Redesigning a minibinder against a DUF6922 protein

The starting design is a 92-residue minibinder that rests its first two helices against a DUF6922 domain-containing protein from Cytophagales. All structures and binding outcomes described here are computed, and none has been measured.

Target sequence, possibly one domain of the protein: MMLKLRRPLFWDIKESDIEKVIAESPEWVIPRVFDYGTLADIREVINLYGEEKTKEMLSRNKMKPLVRSMAYLFLQFDPEKRYAS

Starting binder: MSDEAREEFEKLARYLRELLSISEAIELLKNMAFDMKYMGYEVDVEVDKGGNEAVLTVIDRKAKQRIKIRVRREGDDEGEYSVEFRIRRLKQ

On binder helix 1, Tyr15 lies against a hydrophobic patch of target Leu39, Ile42, Leu66 and Met70, while Glu8, Lys11 and Glu18 hydrogen-bond to the target's backbone. On binder helix 2, Leu28 meets target Met70, a group of methionines surrounds target Pro65, and Asp35 pairs with target Arg68 and Arg82. Each round makes replacements in the best binder so far, called the incumbent.

What happens when Glu27Pro and Met32Pro go into helix 2? The variant is predicted to bind far worse, and the incumbent stays. Binder Glu27 only grazes target Tyr72 and Leu73, but Met32 rests on target Pro65 and Leu66. With the prolines, no reliable bound arrangement emerges. Proline cannot donate a backbone hydrogen bond, so the pair probably distorts the helix.

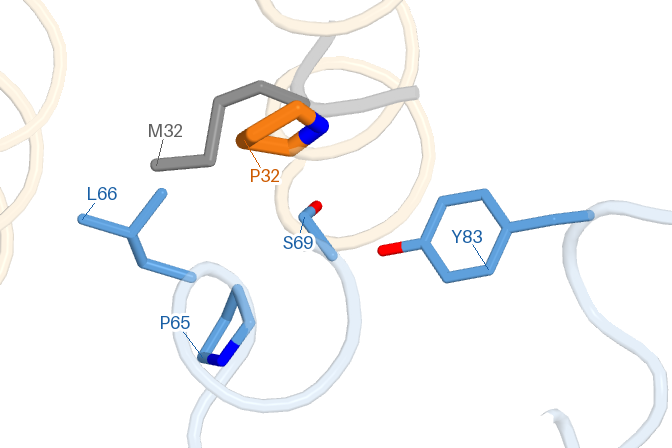
Met32Pro near target Pro65, Leu66, Ser69 and Tyr83, with the old side chain gray, the new one orange and target residues blue. Each close-up shows one of several predicted models, with close polar atoms joined by dashes; the text follows the consensus of the predictions, so the two can differ.

How does the binder fare with Asp35Asn in helix 2 and Gln65Phe in strand 3? Predicted affinity decreases sharply, and neither is kept. Binder Asp35 forms salt bridges with target Arg68 and Arg82 and a hydrogen bond with target Tyr83, whereas binder Gln65 has no lasting contact. The variant cannot be placed with confidence. Removing a negative charge beside arginines is a plausible cause, although this round does not separate the replacements.

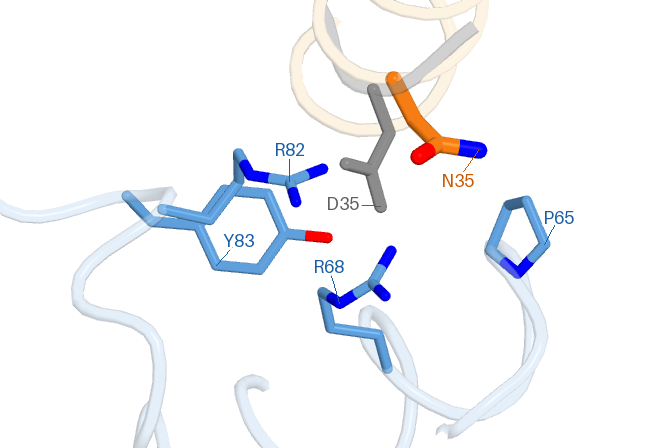
Asp35Asn, overlaid on the earlier pose, near target Arg68, Arg82 and Tyr83.

What do Tyr15Glu in helix 1 and Tyr38Ala in helix 2 do? They are expected to hurt greatly and are dropped. Binder Tyr15 covers the hydrophobic patch and hydrogen-bonds to the backbone of target Gly37, while binder Tyr38 leans on target Arg82. The variant's position is uncertain, perhaps because burying a charged glutamate among leucines is costly.

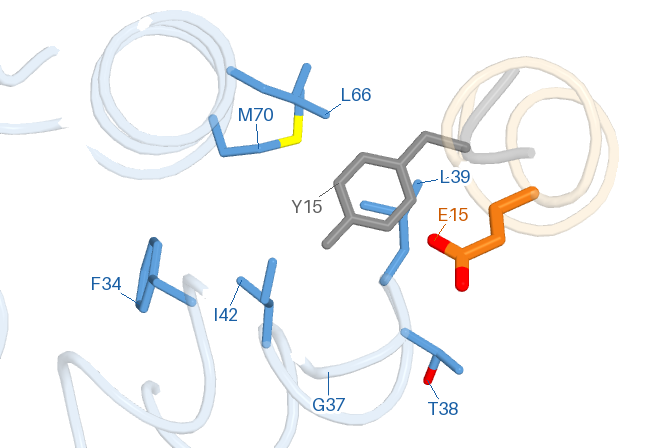
Tyr15Glu, overlaid on the earlier pose, near target Gly37, Leu39, Leu66 and Met70.

What follows from Lys11Phe in helix 1 with Leu28Lys in helix 2? The pair is predicted to be strongly deleterious, so the incumbent stands. Binder Lys11 hydrogen-bonds to the backbone of target Phe34 and Asp35, which a phenylalanine side chain cannot do. The new lysine also puts a charge where leucine met target Met70. Either change could explain why no convincing complex is found.

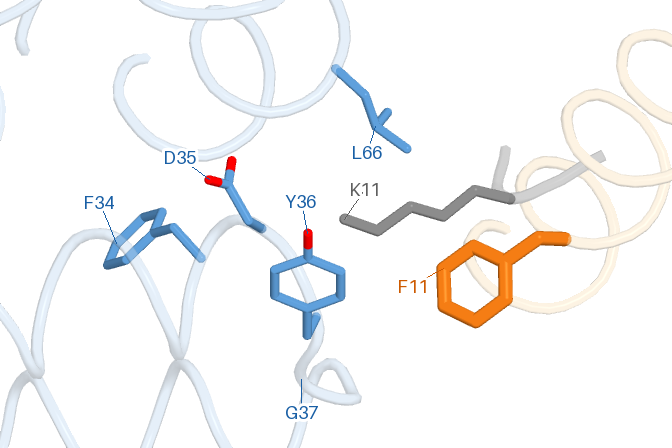
Lys11Phe, overlaid on the earlier pose, near target Phe34, Asp35 and Leu66.

And if the replacements are Lys11Gln and Tyr38Asp? They are predicted to be neutral and are not adopted. Binder Gln11 still touches target Leu66 but lacks the backbone hydrogen bonds, and binder Tyr15 loses target Ile42. Binder Asp38 makes a salt bridge with target Arg82 where the tyrosine only packed. The gain and losses may cancel, or each may matter little.

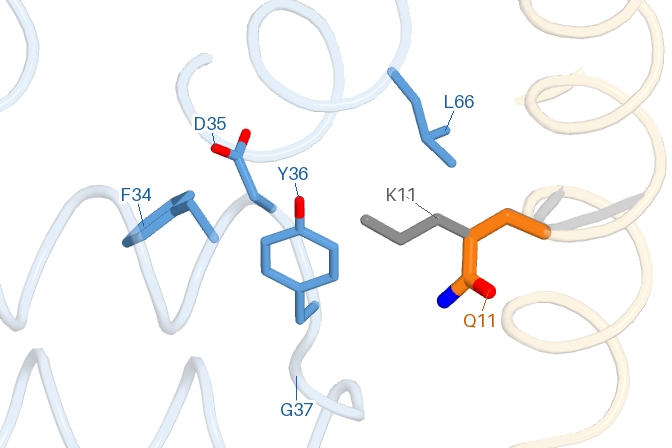
Lys11Gln beside target Phe34, Asp35 and Leu66.

How do Leu28Ile and Asp35Glu, both in helix 2, compare with the incumbent? The variant is predicted to bind worse and is set aside. Binder Ile28 still meets target Met70, and Glu35 keeps the salt bridges and the hydrogen bond. Elsewhere, binder Tyr15, Glu18 and Phe34 lose packing against target Ile42, Thr38 and Arg82, respectively. A longer acid or a differently branched side chain may shift the fit even when the chemistry is conserved.

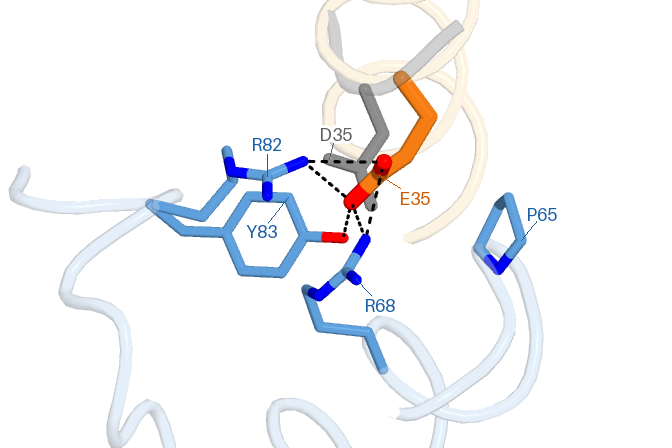
Asp35Glu among target Pro65, Arg68, Arg82 and Tyr83.

What comes of combining Tyr15Leu, Met32Phe and Phe34Ile across the two helices? Predicted affinity increases, and all three enter the incumbent. Binder Leu15 gives up the hydrogen bond to target Gly37 and some packing, but retains target Leu39, Leu66 and Met70. Binder Phe32 keeps target Leu66 while leaving Pro65, and binder Ile34 reaches target Tyr83 as well as Arg82.

Binder Lys11 also gains a salt bridge with target Asp35, although binder Glu8 now brings a like charge near that residue. The helices may settle more comfortably, but no single replacement can take the credit.

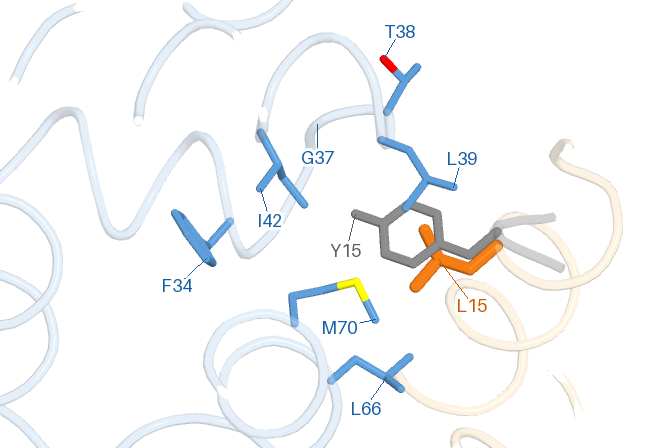
Tyr15Leu near target Gly37, Leu39, Leu66 and Met70.

What is the effect of Leu19Phe, in the loop after helix 1, with Asn31Val in helix 2? The pair is expected to help, and both are carried forward. Binder Leu19 has no stable contact, whereas Phe19 reaches target Leu39 as binder Leu20 leaves it. Binder Asn31 touches only target Tyr83, while Val31 adds target Ser69 and Tyr72. Broader nonpolar packing probably outweighs the contacts lost elsewhere. In this design, binder Asp35 hydrogen-bonds to target Ser69 and Tyr83, keeps its salt bridge to Arg82 and packs against Arg68.

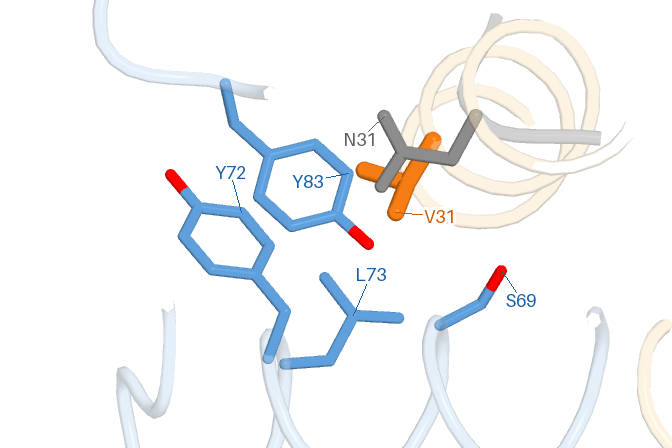
Asn31Val beside target Ser69, Tyr72, Leu73 and Tyr83.

What if the reversal Phe19Leu comes with Asp35Asn? This variant is predicted to bind much worse, leaving the incumbent in place. The binder loses both the ring that meets target Leu39 and the charge that pairs with target Arg82, and it has no dependable pose. Asparagine matches aspartate in size but swaps an accepting oxygen for a donor group, which may also upset the bonds to target Ser69 and Tyr83.

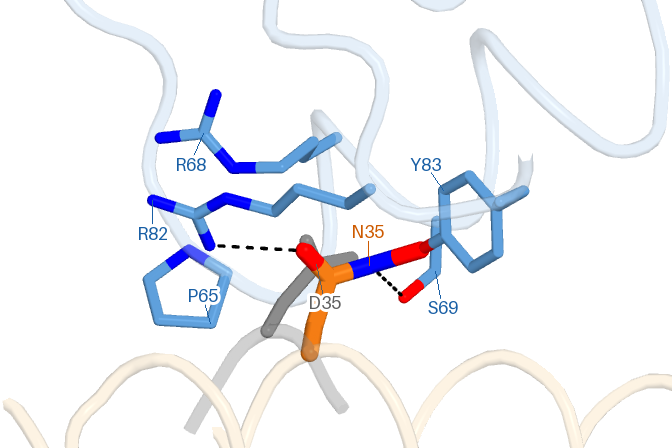
Asp35Asn among target Arg68, Ser69, Arg82 and Tyr83.

How does Asp35Asn do alongside Glu46Lys in strand 1? Predicted affinity decreases steeply, and the pair is discarded. Binder Glu46 has no persistent target contact, yet the variant again lacks a trustworthy placement. Asp35Asn has now given the same result with different companions, which points to the buried aspartate's polar network as the likely loss.

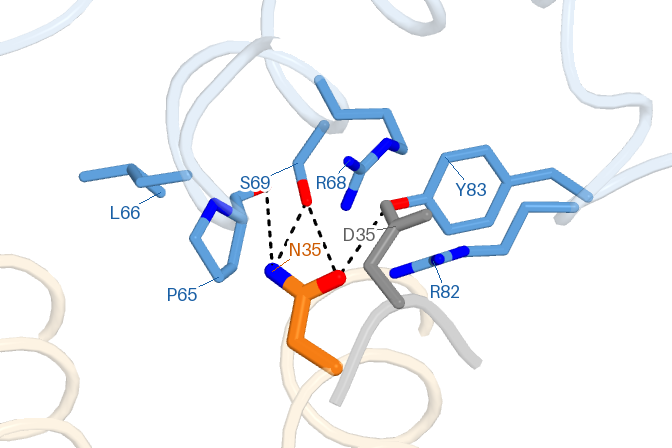
Asp35Asn with target Pro65, Arg68, Ser69, Arg82 and Tyr83.

What happens to the design with Lys11Asp and Leu12Pro in helix 1? They are expected to hurt severely, and neither is retained. Binder Lys11 pairs with target Asp35, and binder Leu12 sits against target Leu66. An aspartate would face a like charge, and a proline could kink the helix. The modelled complex is too uncertain to tell these explanations apart.

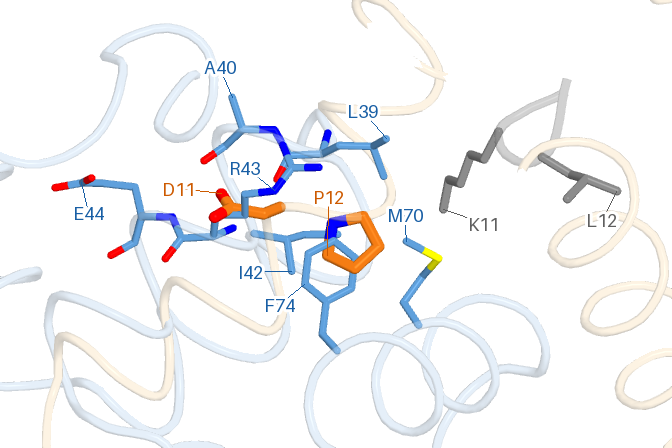
Lys11Asp and Leu12Pro, overlaid on the earlier pose, with target Leu39, Ile42 and Met70.

What about Met1Ser at the chain's start and Phe9Met in helix 1? Together they are predicted to be beneficial, and the variant becomes the incumbent. Neither binder position holds a steady contact with the target before or after, so the contacts do not explain the gain.

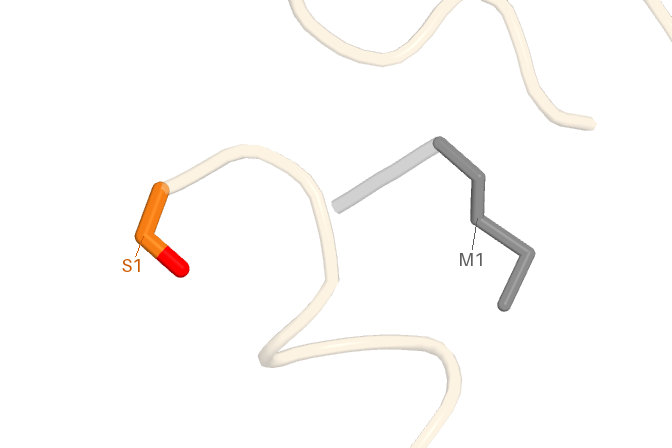
Met1Ser, with the old binder overlaid on the new pose and no target residue close enough to draw.

How does the design respond to Glu27Arg, Ile34Trp and Asp35Val in helix 2? It is predicted to bind worse, so the incumbent remains. Binder Arg27 only brushes target Leu73, where glutamate packed, and binder Trp34 trades target Tyr83 for glancing contact with Asp78 and Ala84. Binder Val35 fits against target Pro65, Arg68 and Ser69 but makes none of the aspartate's polar bonds. New packing, including binder Tyr41 on target Pro65, may soften that loss.

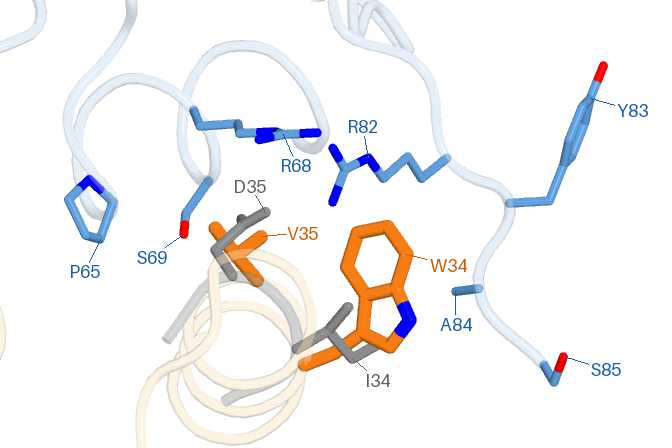
Asp35Val and Ile34Trp near target Pro65, Arg68, Ser69, Tyr83 and Ala84.

Where do Leu12Gln and Asp35Ser lead? Predicted affinity decreases greatly, and both are rejected. Binder Gln12 no longer holds target Leu66, and binder Ser35 merely skims target Pro65, Ser69 and Tyr83, with no salt bridge. Glutamine is probably too polar for its spot and serine too short for its own, loosening both helices at once.

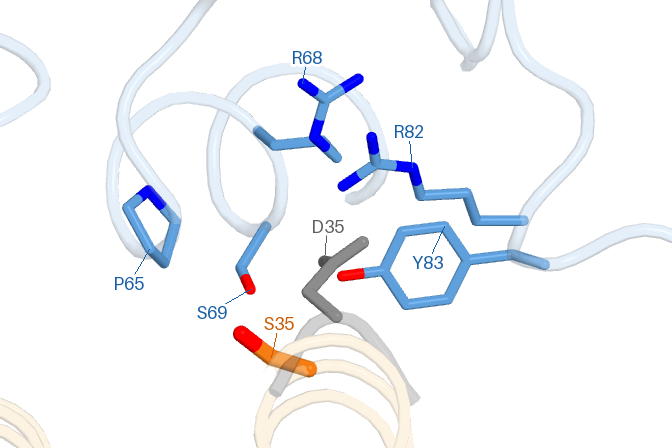
Asp35Ser among target Pro65, Ser69, Arg82 and Tyr83.

What do Tyr38Ala and Met39Glu do farther along helix 2? Predicted affinity is essentially unchanged, and the incumbent is kept. Binder Ala38 still touches target Arg82, which binder Ile34 now reaches too. Binder Glu39 preserves the methionine's packing on target Pro65 and adds a salt bridge to target Lys62. The tyrosine ring appears dispensable here, and the new charge pair may gain little in competition with water.

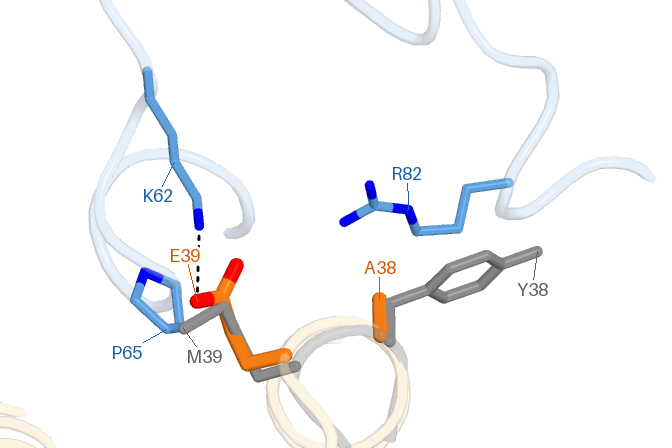
Met39Glu and Tyr38Ala beside target Lys62, Pro65 and Arg82.

What results from Glu8Arg in helix 1 together with Phe19Val and Tyr38Trp? The set is predicted to be highly deleterious and goes no further. Binder Glu8 lies against target Lys64 and Pro65 and hydrogen-bonds to the backbone of target Leu66. Arginine would probably forfeit that bond and repel the lysine, while binder Val19 may fall short of target Leu39 and Trp38 may crowd target Arg82. Without a credible pose, the cause stays open.

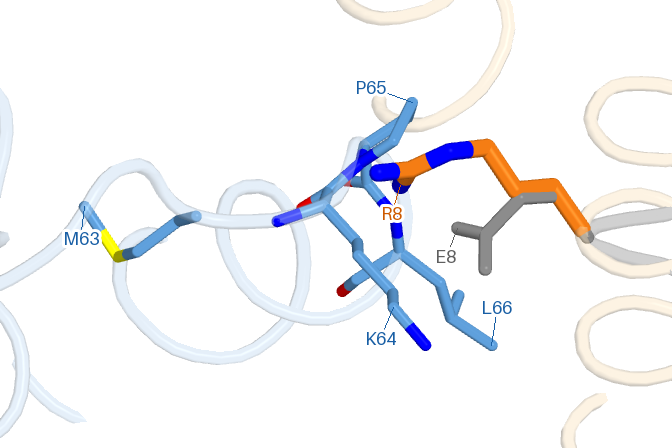
Glu8Arg, overlaid on the earlier pose, near target Lys64, Pro65 and Leu66.

How do the smaller side chains of Phe19Leu and Val31Ala fare? They are expected to hurt, and the incumbent holds. Binder Leu19 still reaches target Leu39, but binder Ala31 keeps only target Tyr83, losing Ser69 and Tyr72. Binder Glu27 also parts from target Leu73. Thinner packing around position 31 is a reasonable explanation, though the missing ring at 19 may contribute.

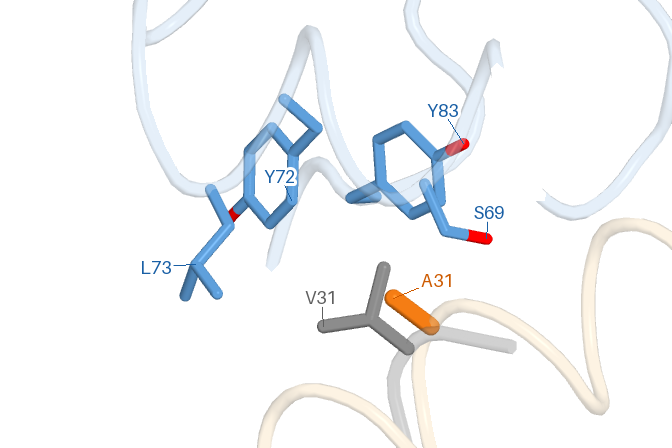
Val31Ala beside target Ser69, Tyr72, Leu73 and Tyr83.

What is the outcome of Leu12Ile with Asp35Glu? The variant is predicted to bind far worse and is not kept. Binder Ile12 still meets target Leu66. Binder Glu35 forms salt bridges with target Arg68 and Arg82 and bonds to Tyr83, but lacks the aspartate's hydrogen bonds to the side chain and backbone of target Ser69. This suggests that the acid's length matters, although isoleucine may also suit the helix less well.

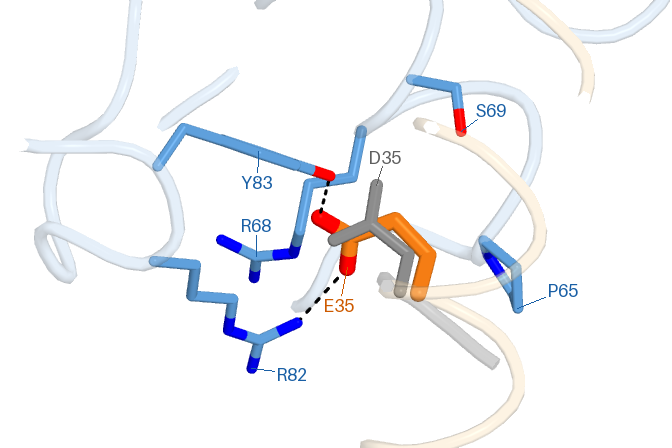
Asp35Glu among target Arg68, Ser69, Arg82 and Tyr83.

What do Arg17Ala in helix 1 and Glu46Lys in strand 1 bring? They are predicted to be neutral, so the incumbent stays. Neither binder position has a lasting target contact in either form. Since Glu46Lys is tolerated here, Asp35Asn is the likelier cause of the decrease when those two are paired.

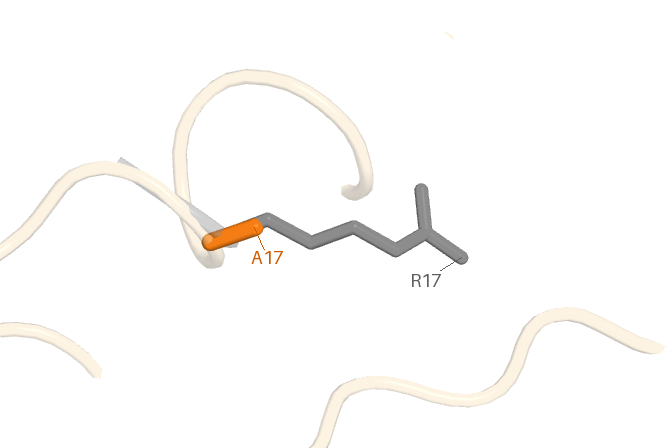
Arg17Ala, with no target residue close enough to draw.

The best design overall carries Met1Ser, Phe9Met, Tyr15Leu, Leu19Phe, Asn31Val, Met32Phe and Phe34Ile. It is predicted to bind far better than the starting design, and its interface is modelled with confidence.

Final binder: SSDEAREEMEKLARLLREFLSISEAIELLKVFAIDMKYMGYEVDVEVDKGGNEAVLTVIDRKAKQRIKIRVRREGDDEGEYSVEFRIRRLKQ

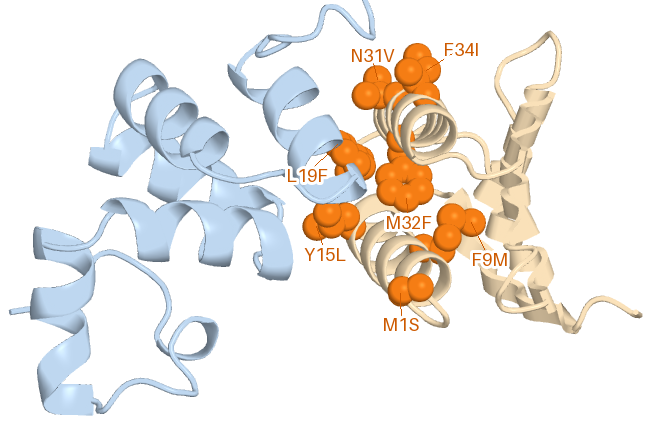
The whole final complex, with the target pale blue, the binder pale orange and side chains that differ from the start as orange spheres.

The predictions most consistently favor aspartate at binder position 35, where a short acid can engage target Ser69, Arg82 and Tyr83 together. Every variant with asparagine, glutamate, serine or valine there is predicted to bind worse, though each carries other replacements too.

They also favor nonpolar cover for target Leu39, Pro65, Leu66 and Met70, supplied by binder Leu12, Leu15, Phe19, Leu28 and Phe32. Binder Val31 and Ile34 extend that cover to target Tyr83, with the valine also reaching Tyr72. On the polar side, the preferred design keeps binder Glu8 and Glu18 bonded to the target's backbone and binder Lys11 facing target Asp35. These preferences come from combinations, so their individual weights are uncertain.

Binder position 38 appears to accept alanine or aspartate, and position 39 glutamate. The predictions argue against prolines in the contacting helices, charged or polar residues at binder positions 12, 15 and 28, shrinking positions 19 and 31 together, and changing the charge or length of binder Asp35.